# Tuning a minibinder against a glutaredoxin

The target was a glutaredoxin family protein from Candidatus Marinimicrobia: MIKHYPLLRFYTKENCQLCNVALEIVKRVAKKLKFTLETVDITQSDDLMMKYGIEIPVIEIDGNLEFKNEVNEKDLLRSIKKYSTEYVT

The starting design was an 88-residue minibinder: GKIYEVKRLSRADIKKSSSFDKAKVEFIGDNKAKLYLDNRVYDLDLRKSKKSENTALYRPKNSSKGPVLQASFNDKTGTADLHIFDLR

In silico complex, binder last:
């Protein structure tokens, strides 16, 4: 049995109220579902600032943009499950 | 150059100043801007632009701190959407 657990990339910065709220939701979901969490500080890249600066927090799952600005637990659970697969060999 | 009113501060910032809605930006030549914020003037340099989206990012020269300005220009109307980030 092969399981795929998705990569959740969380784009954030210091002193971001909305980011803190979203991260707490991500932590709650992490107690229910398995995924890899990668946090990315956008302030380290002018490219990332231009791409996501006004949209943070931004959540990509397996490289696909899923959430901007805010997220609720129900929608996050659904989105992670969409990318979660079990392969039967 | 042209002076623009700032339409919004990034709502992600926790230390929102009440004066951010009253901030003004003057674009100077191709690669500089002055930001008038909280009774201060910040000299900003263009750091990155993306012509396909008419967007540009400005930062204070030689500083990892202070206000960062992102502008999205609309060439048809001659207007800009302006966002300020406080990276302190």
């Amino acid at each position: 049995m092969i399981k795929h657990y998705p990569l959740l990339r969380f784009y954030t910065k210091e002193n971001c109220q909305l980011c803190n709220v979203a991260l707490e939701i991500v932590k709650r979901v992490a107690k229910k579902l398995k995924f890899t969490l990668e946090t990315v500080d956008i302030t380290q890249s002018d490219d990332l600032m231009m791409k996501y600066g006004i949209e943070i927090p931004v959540i990509e799952i397996d490289g696909n943009l899923e959430f901007k600005n805010e997220v609720n637990e129900k929608d996050l659970l659904r989105s992670i499950k969409k990318y979660s697969t079990e392969y039967v060999t | 150059g042209k002076i623009y009113e700032v339409k919004r501060l990034s709502r992600a910032d926790i230390k929102k100043s009440s004066s951010f809605d009253k901030a003004k930006v003057e674009f100077i030549g191709d690669n500089k801007a002055k930001l008038y914020l909280d009774n201060r003037v910040y000299d900003l340099d263009l750091r990155k632009s993306k012509k396909s989206e008419n967007t540009a990012l400005y930062r204070p020269k030689n500083s990892s701190k202070g206000p960062v300005l992102q502008a999205s220009f609309n060439d048809k109307t001659g207007t800009a959407d302006l966002h300020i980030f406080d990276l302190r």

The site centred on a helical stretch of the target, where M49, M50, G53 and I54 formed a largely nonpolar patch beside T43 and the acidic D46 and D47. The binder's strands covered the patch with L57, H83 and F85, and met the acids with R47, K48 and R59. Its loops reached the target's loop residues K13, N15 and I56.

All structures and binding effects here were computed, not measured. Each step was built on the best design so far, the current lead.

## Step 1: F85Y

The F85Y variant's predicted grip on the target loosened. On strand 9, F85 had rested against target M49, G53 and I54. Tyrosine adds a hydroxyl that may be costly to bury there, but the variant could not be placed reliably, and it was dropped.

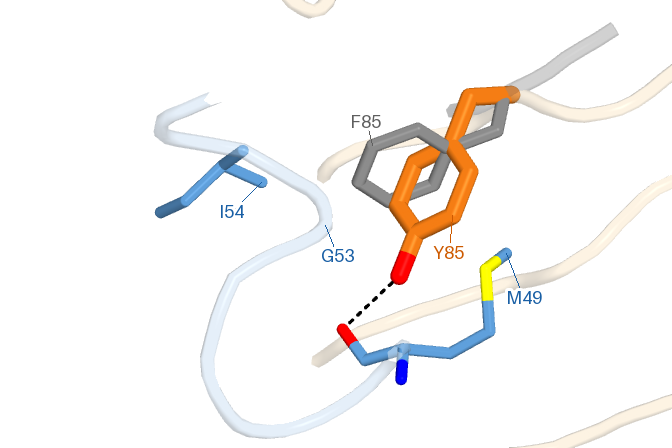
F85Y beside target M49, G53 and I54, with the old side chain in gray, the new one in orange and target residues in blue. Dashes in these pictures mark polar contacts in a single prediction; a bond that most other predictions lack is treated as absent in the text.

## Step 2: V68I

Engineered into the starting design, V68I tightened modelled binding. Valine on strand 8 had only grazed target M49, whereas isoleucine settled against both T43 and M49. The extra carbon probably filled a gap, outweighing the contacts lost between binder K50 and target M50 and between binder L87 and target T43. This became the current lead.

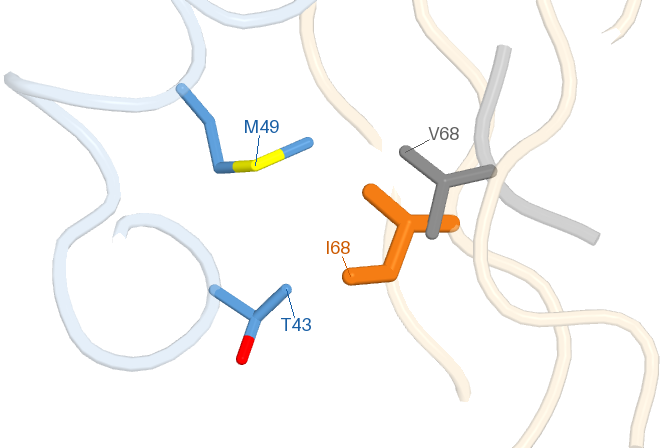
V68I with target T43 and M49.

## Step 3: R59H

With R59H adopted, the target was expected to be held far more weakly. R59, on strand 7, had made a salt bridge with target D46 and a hydrogen bond to the backbone of target T43. Histidine, shorter and mostly neutral, likely could not do both, though no dependable structure emerged to show it. Arginine stayed.

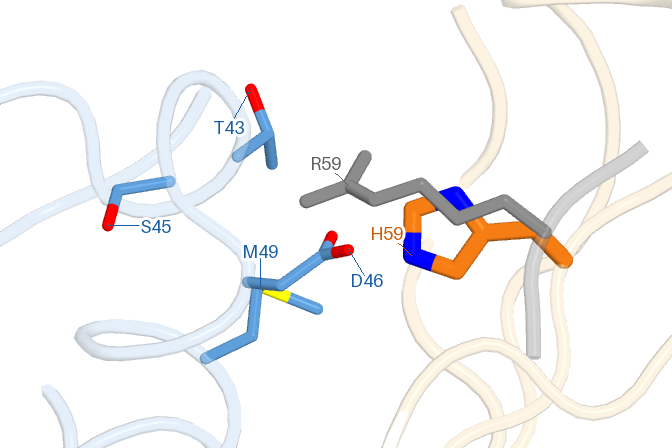
R59H near target T43, S45, D46 and M49.

## Step 4: Y42F + Q70I

Once Y42F + Q70I was introduced, the design became a tighter binder in the prediction. On strand 8, Q70 had been skimming target M49, M50 and I54, while I70 sat firmly on M49 and I54. Binder A12 also gained contact with target I56 and a backbone hydrogen bond with target Q17.

Position 42 made no lasting contact either way, so a nonpolar side chain on the nonpolar patch is a tempting explanation, but neither mutation was tested alone. Both were carried forward.

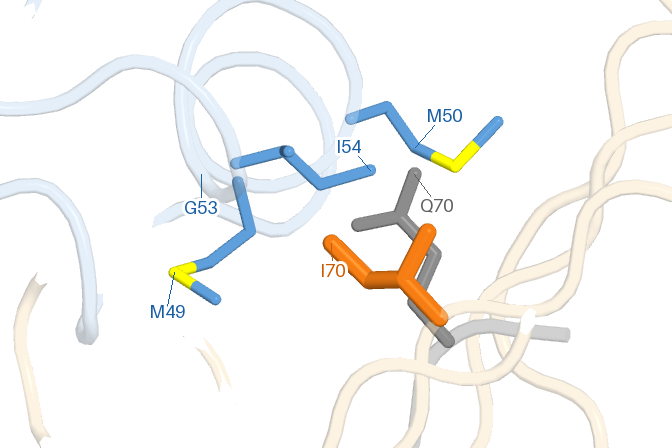
Q70I with target M49, M50, G53 and I54.

## Step 5: R59V + F85M

The computed grip of the R59V + F85M variant loosened sharply. V59 lost arginine's links to target T43 and D46. M85 kept target M49 and G53 but traded I54 for K13, and binder K48 no longer leaned on target D47. Losing the polar anchor, the aromatic ring or both could explain the drop, despite new contacts elsewhere on the patch. The pair was discarded.

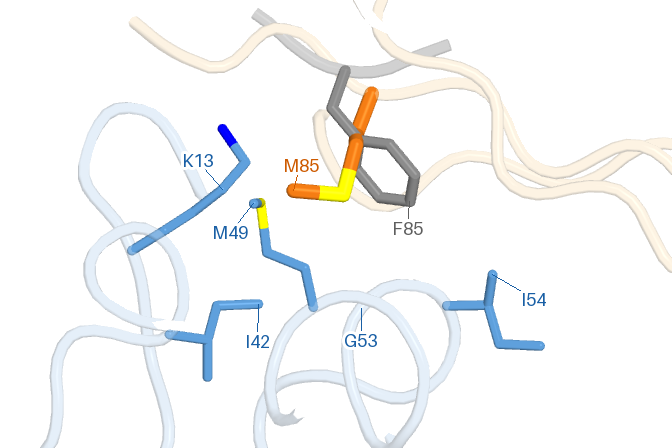
F85M among target K13, I42, M49, G53 and I54.

## Step 6: R47K + F85Y

Built into the current lead, R47K + F85Y greatly weakened predicted binding. On strand 6, R47 had lain against target D46 in a salt bridge, but lysine hardly reached it. Y85 formed hydrogen bonds to the backbone of target G53 and I54, yet stopped packing against I54. Tyrosine had already done poorly alone, so those bonds may not repay the burial of a hydroxyl. Neither mutation was kept.

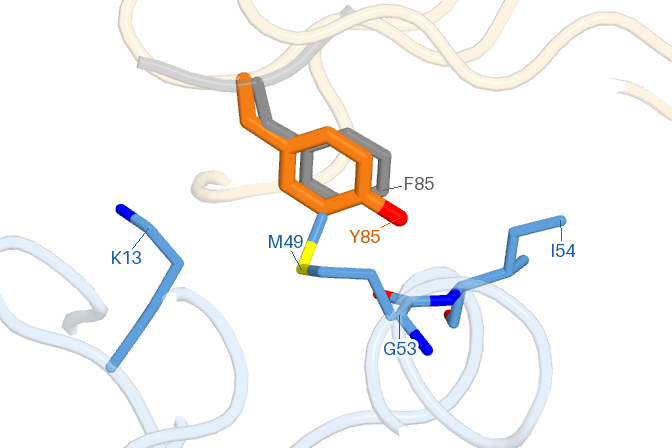
F85Y with target K13, M49, G53 and I54.

## Step 7: S19D + N39D

With S19D + N39D in place, the target was predicted to be held about as tightly as before. Neither loop position engaged the target before or after, so the new charges presumably faced water. The current lead stood.

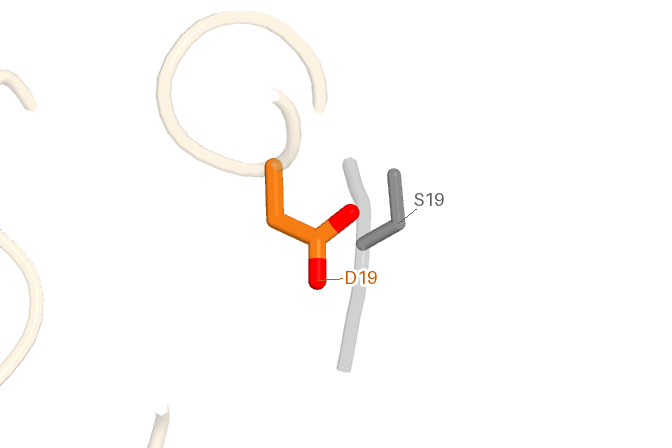
S19D, with no target residue near enough to draw.

## Step 8: K48A + K50R

Once K48A + K50R went into strand 6, the design became a weaker binder in the model. K48 had lain across target D46, D47 and M50, forming a salt bridge with D47, and alanine retained only M50. R50 met target M50 more fully than lysine had, apparently too little to offset the lost charge pair. Both lysines stayed.

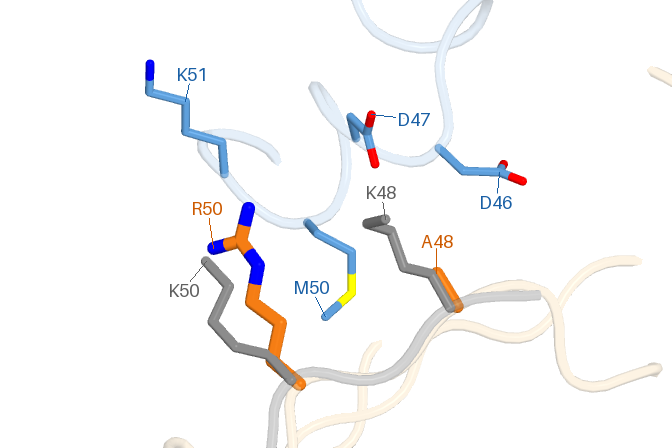
K48A + K50R facing target D46, D47, M50 and K51.

## Step 9: S10I + S64P

The S10I + S64P variant's predicted grip tightened. S10, on strand 2, had brushed target G53, but I10 made no persistent contact, and neither did loop position 64 in either form.

The changes came elsewhere. Binder K15 now met target L18 and formed hydrogen bonds to the backbone of target I54 and I56, while binder A12 let go of target Q17 and I56, and binder I68 of target M49. This suggests an indirect shift in how the binder sat, which cannot be assigned to either mutation. The pair joined the current lead.

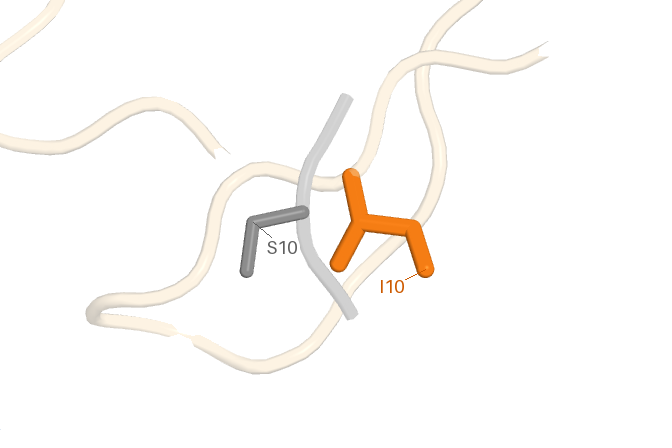
S10I, with the old binder laid onto the new pose and no target residue close enough to draw.

## Step 10: A56M + L57F

Engineered into strand 7, A56M + L57F severely loosened computed binding. L57 had nestled among target D46, M49 and M50, with binder A56 at the fringe of M50. Two larger side chains may have crowded a snug fit, though the variant gave no trustworthy complex to inspect. It was set aside.

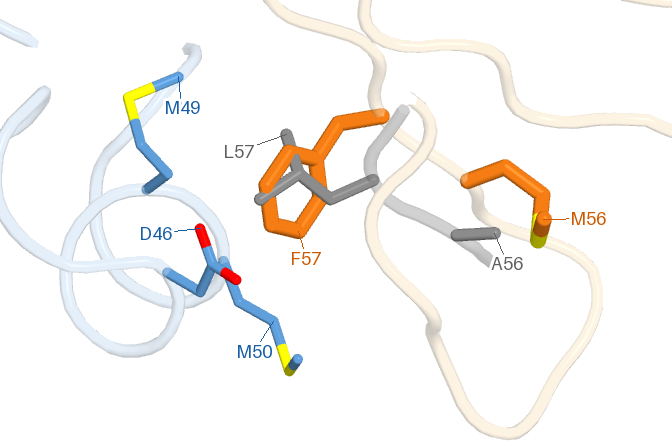
A56M + L57F with target D46, M49 and M50.

## Step 11: L57W + F85E

With L57W + F85E adopted, the target was expected to be held much more weakly. Tryptophan added bulk where leucine had fitted against target D46, M49 and M50. Glutamate put a charge where phenylalanine had covered target K13, M49, G53 and I54. Either could disrupt the nonpolar core, but the bound arrangement was uncertain. Neither went forward.

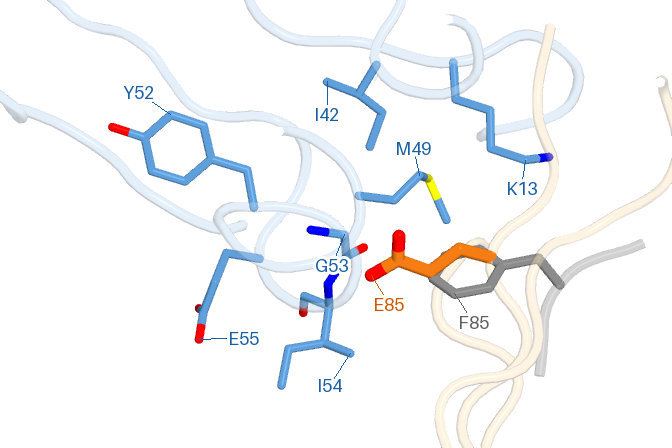
F85E, with the variant laid onto the earlier design's pose, near target K13, M49, G53 and I54.

## Step 12: R47E + K48R

Once R47E + K48R was introduced, the design became a far weaker predicted binder. R48 preserved the salt bridge with target D47, but E47 placed a negative charge beside target D46, where arginine had supplied a positive one. Repulsion is the likely cause, although it was not isolated. The current lead was unchanged.

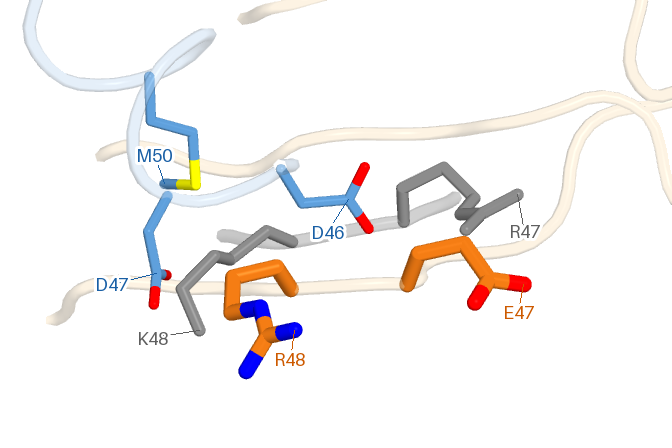
R47E + K48R opposite target D46, D47 and M50.

## Step 13: R11N + F27I

The modelled grip of the R11N + F27I variant tightened. Neither position, on strands 2 and 4 respectively, held on to the target before or after. Binder I14 picked up target Q17, while binder K15 lost its hydrogen bond to the backbone of target I54. These contacts do not clearly explain the gain. Both mutations were kept.

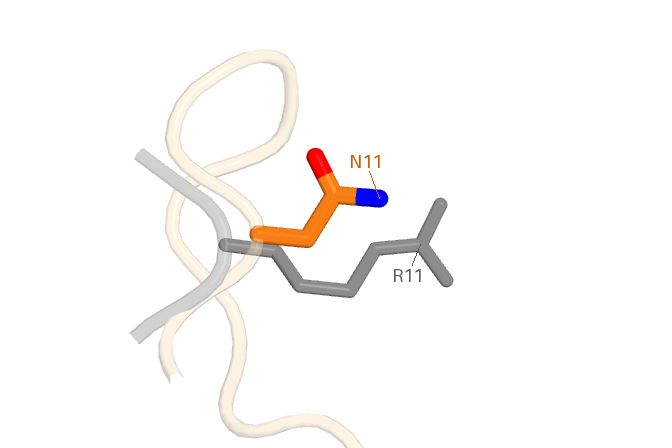
R11N, with no target residue within drawing range.

## Step 14: D13Y + R59Y

Added to the current lead, D13Y + R59Y loosened predicted binding. In its loop, D13 had formed a salt bridge with target K13 and a backbone hydrogen bond with target Q17. Y13 spread over target K13, N15 and C16, with hydrogen bonds to K13 and the backbone of target E14 and L18. Y59, however, only grazed target T43 and M49. Each position gave up a salt bridge, which the new contacts seemingly could not replace, and the pair was dropped.

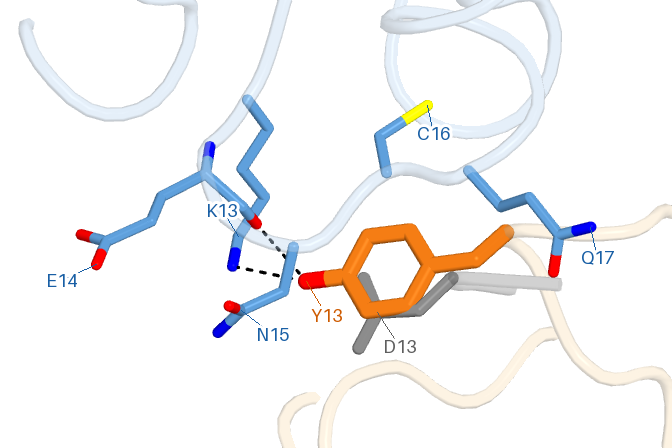
D13Y with target K13, E14, N15, C16 and Q17.

## Step 15: K50R

With K50R alone, the target was expected to be held about equally tightly. Arginine again turned a glancing contact with target M50 into a fuller one, to no clear benefit, and was not retained. This points to K48A as the liability in step 8, though the current lead had changed since then.

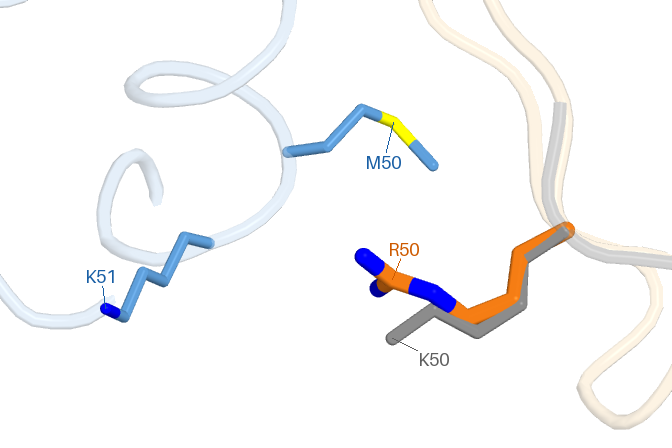
K50R beside target M50 and K51.

## Step 16: S17D

Once S17D was introduced, the design was predicted to bind neither appreciably more tightly nor more weakly. This strand 3 position had no stable contact with the target as serine or aspartate, which fits the flat result. Serine stayed.

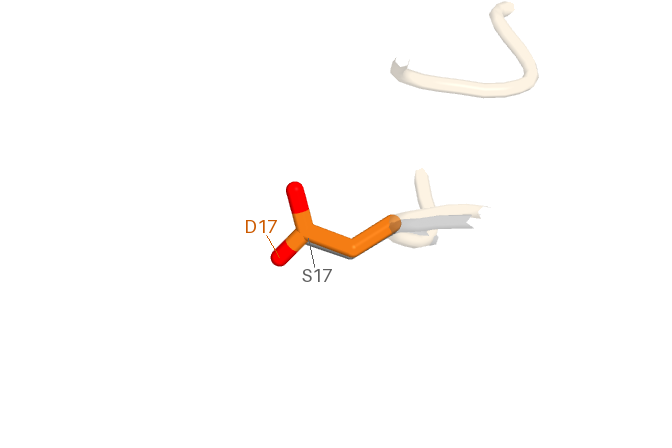
S17D, with no target residue close enough to show.

## Step 17: N62G + D86N

The N62G + D86N variant's computed grip loosened markedly. Loop position 62 stayed out of the interface, while in another loop the salt bridge from D86 to target K13 became a hydrogen bond from neutral N86. Binder D13 and R59 also lost their hydrogen bonds to the backbone of target Q17 and T43, and contacts on the nonpolar patch shifted. The missing charge may be responsible, but glycine's flexibility could contribute too. Both were rejected.

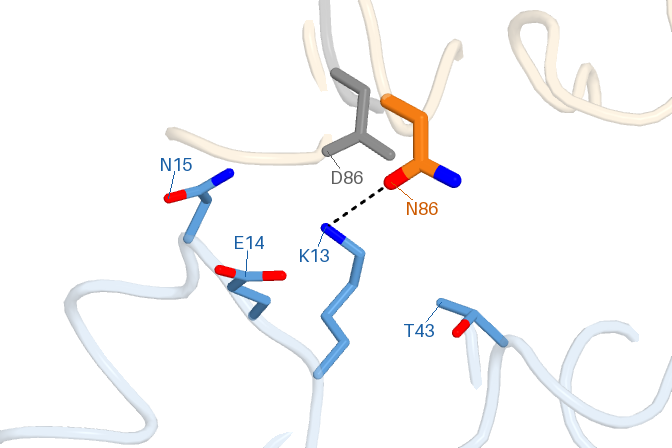
D86N near target K13, E14, N15 and T43.

## Step 18: D13P + R59Q

Engineered into the current lead, D13P + R59Q greatly loosened modelled binding. Proline, which has neither a charge nor a backbone NH, lost aspartate's links to target K13, N15 and Q17 and lay against target I56 instead. Binder I14 and K15 also lost contacts, and Q59 no longer held target T43 or D46. Two polar anchors seem to have failed together, and the current lead remained.

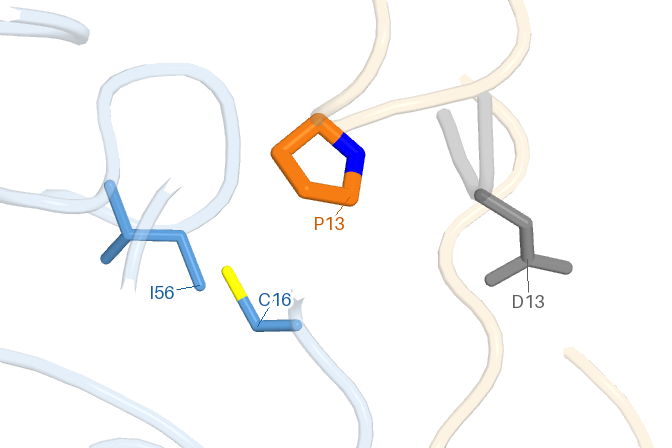
D13P, with the old binder laid onto the new pose, beside target C16 and I56.

## The final design

The best design came from step 13 and carried S10I + R11N + F27I + Y42F + S64P + V68I + Q70I. It was predicted to bind far better than the start, with a confidently modelled interface.

Its sequence was: GKIYEVKRLINADIKKSSSFDKAKVEIIGDNKAKLYLDNRVFDLDLRKSKKSENTALYRPKNSPKGPILIASFNDKTGTADLHIFDLR

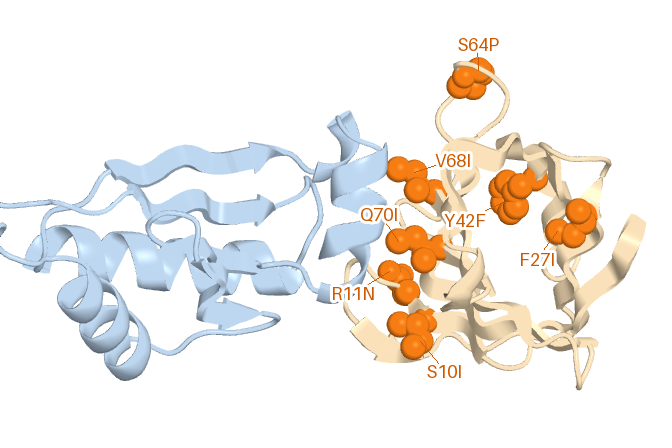
The final complex, with the target in pale blue, the binder in pale orange and side chains that differ from the start as orange spheres.

## What this target wants

The predictions favor close-fitting nonpolar side chains over target M49, M50, G53 and I54: leucine at binder position 57, isoleucine at 70 and phenylalanine at 85, with H83 alongside. Isoleucine at 68 was the only gain traced to a single mutation, although its contacts did not persist.

Around that core, they favor complementary charges. Binder R47, K48 and R59 answered target D46 and D47, with R59 also reaching the backbone of target T43, while binder D13 and D86 paired with target K13. Binder residues 13 to 15 extended the interface to target Q17, L18, I56 and N69, apparently helped by mutations outside the contact surface.

The predictions argue against polar groups at binder position 85, extra bulk around 57, and removing or reversing the paired charges, though most of that evidence came from double mutations. Every variant that replaced R59 was predicted to bind more weakly.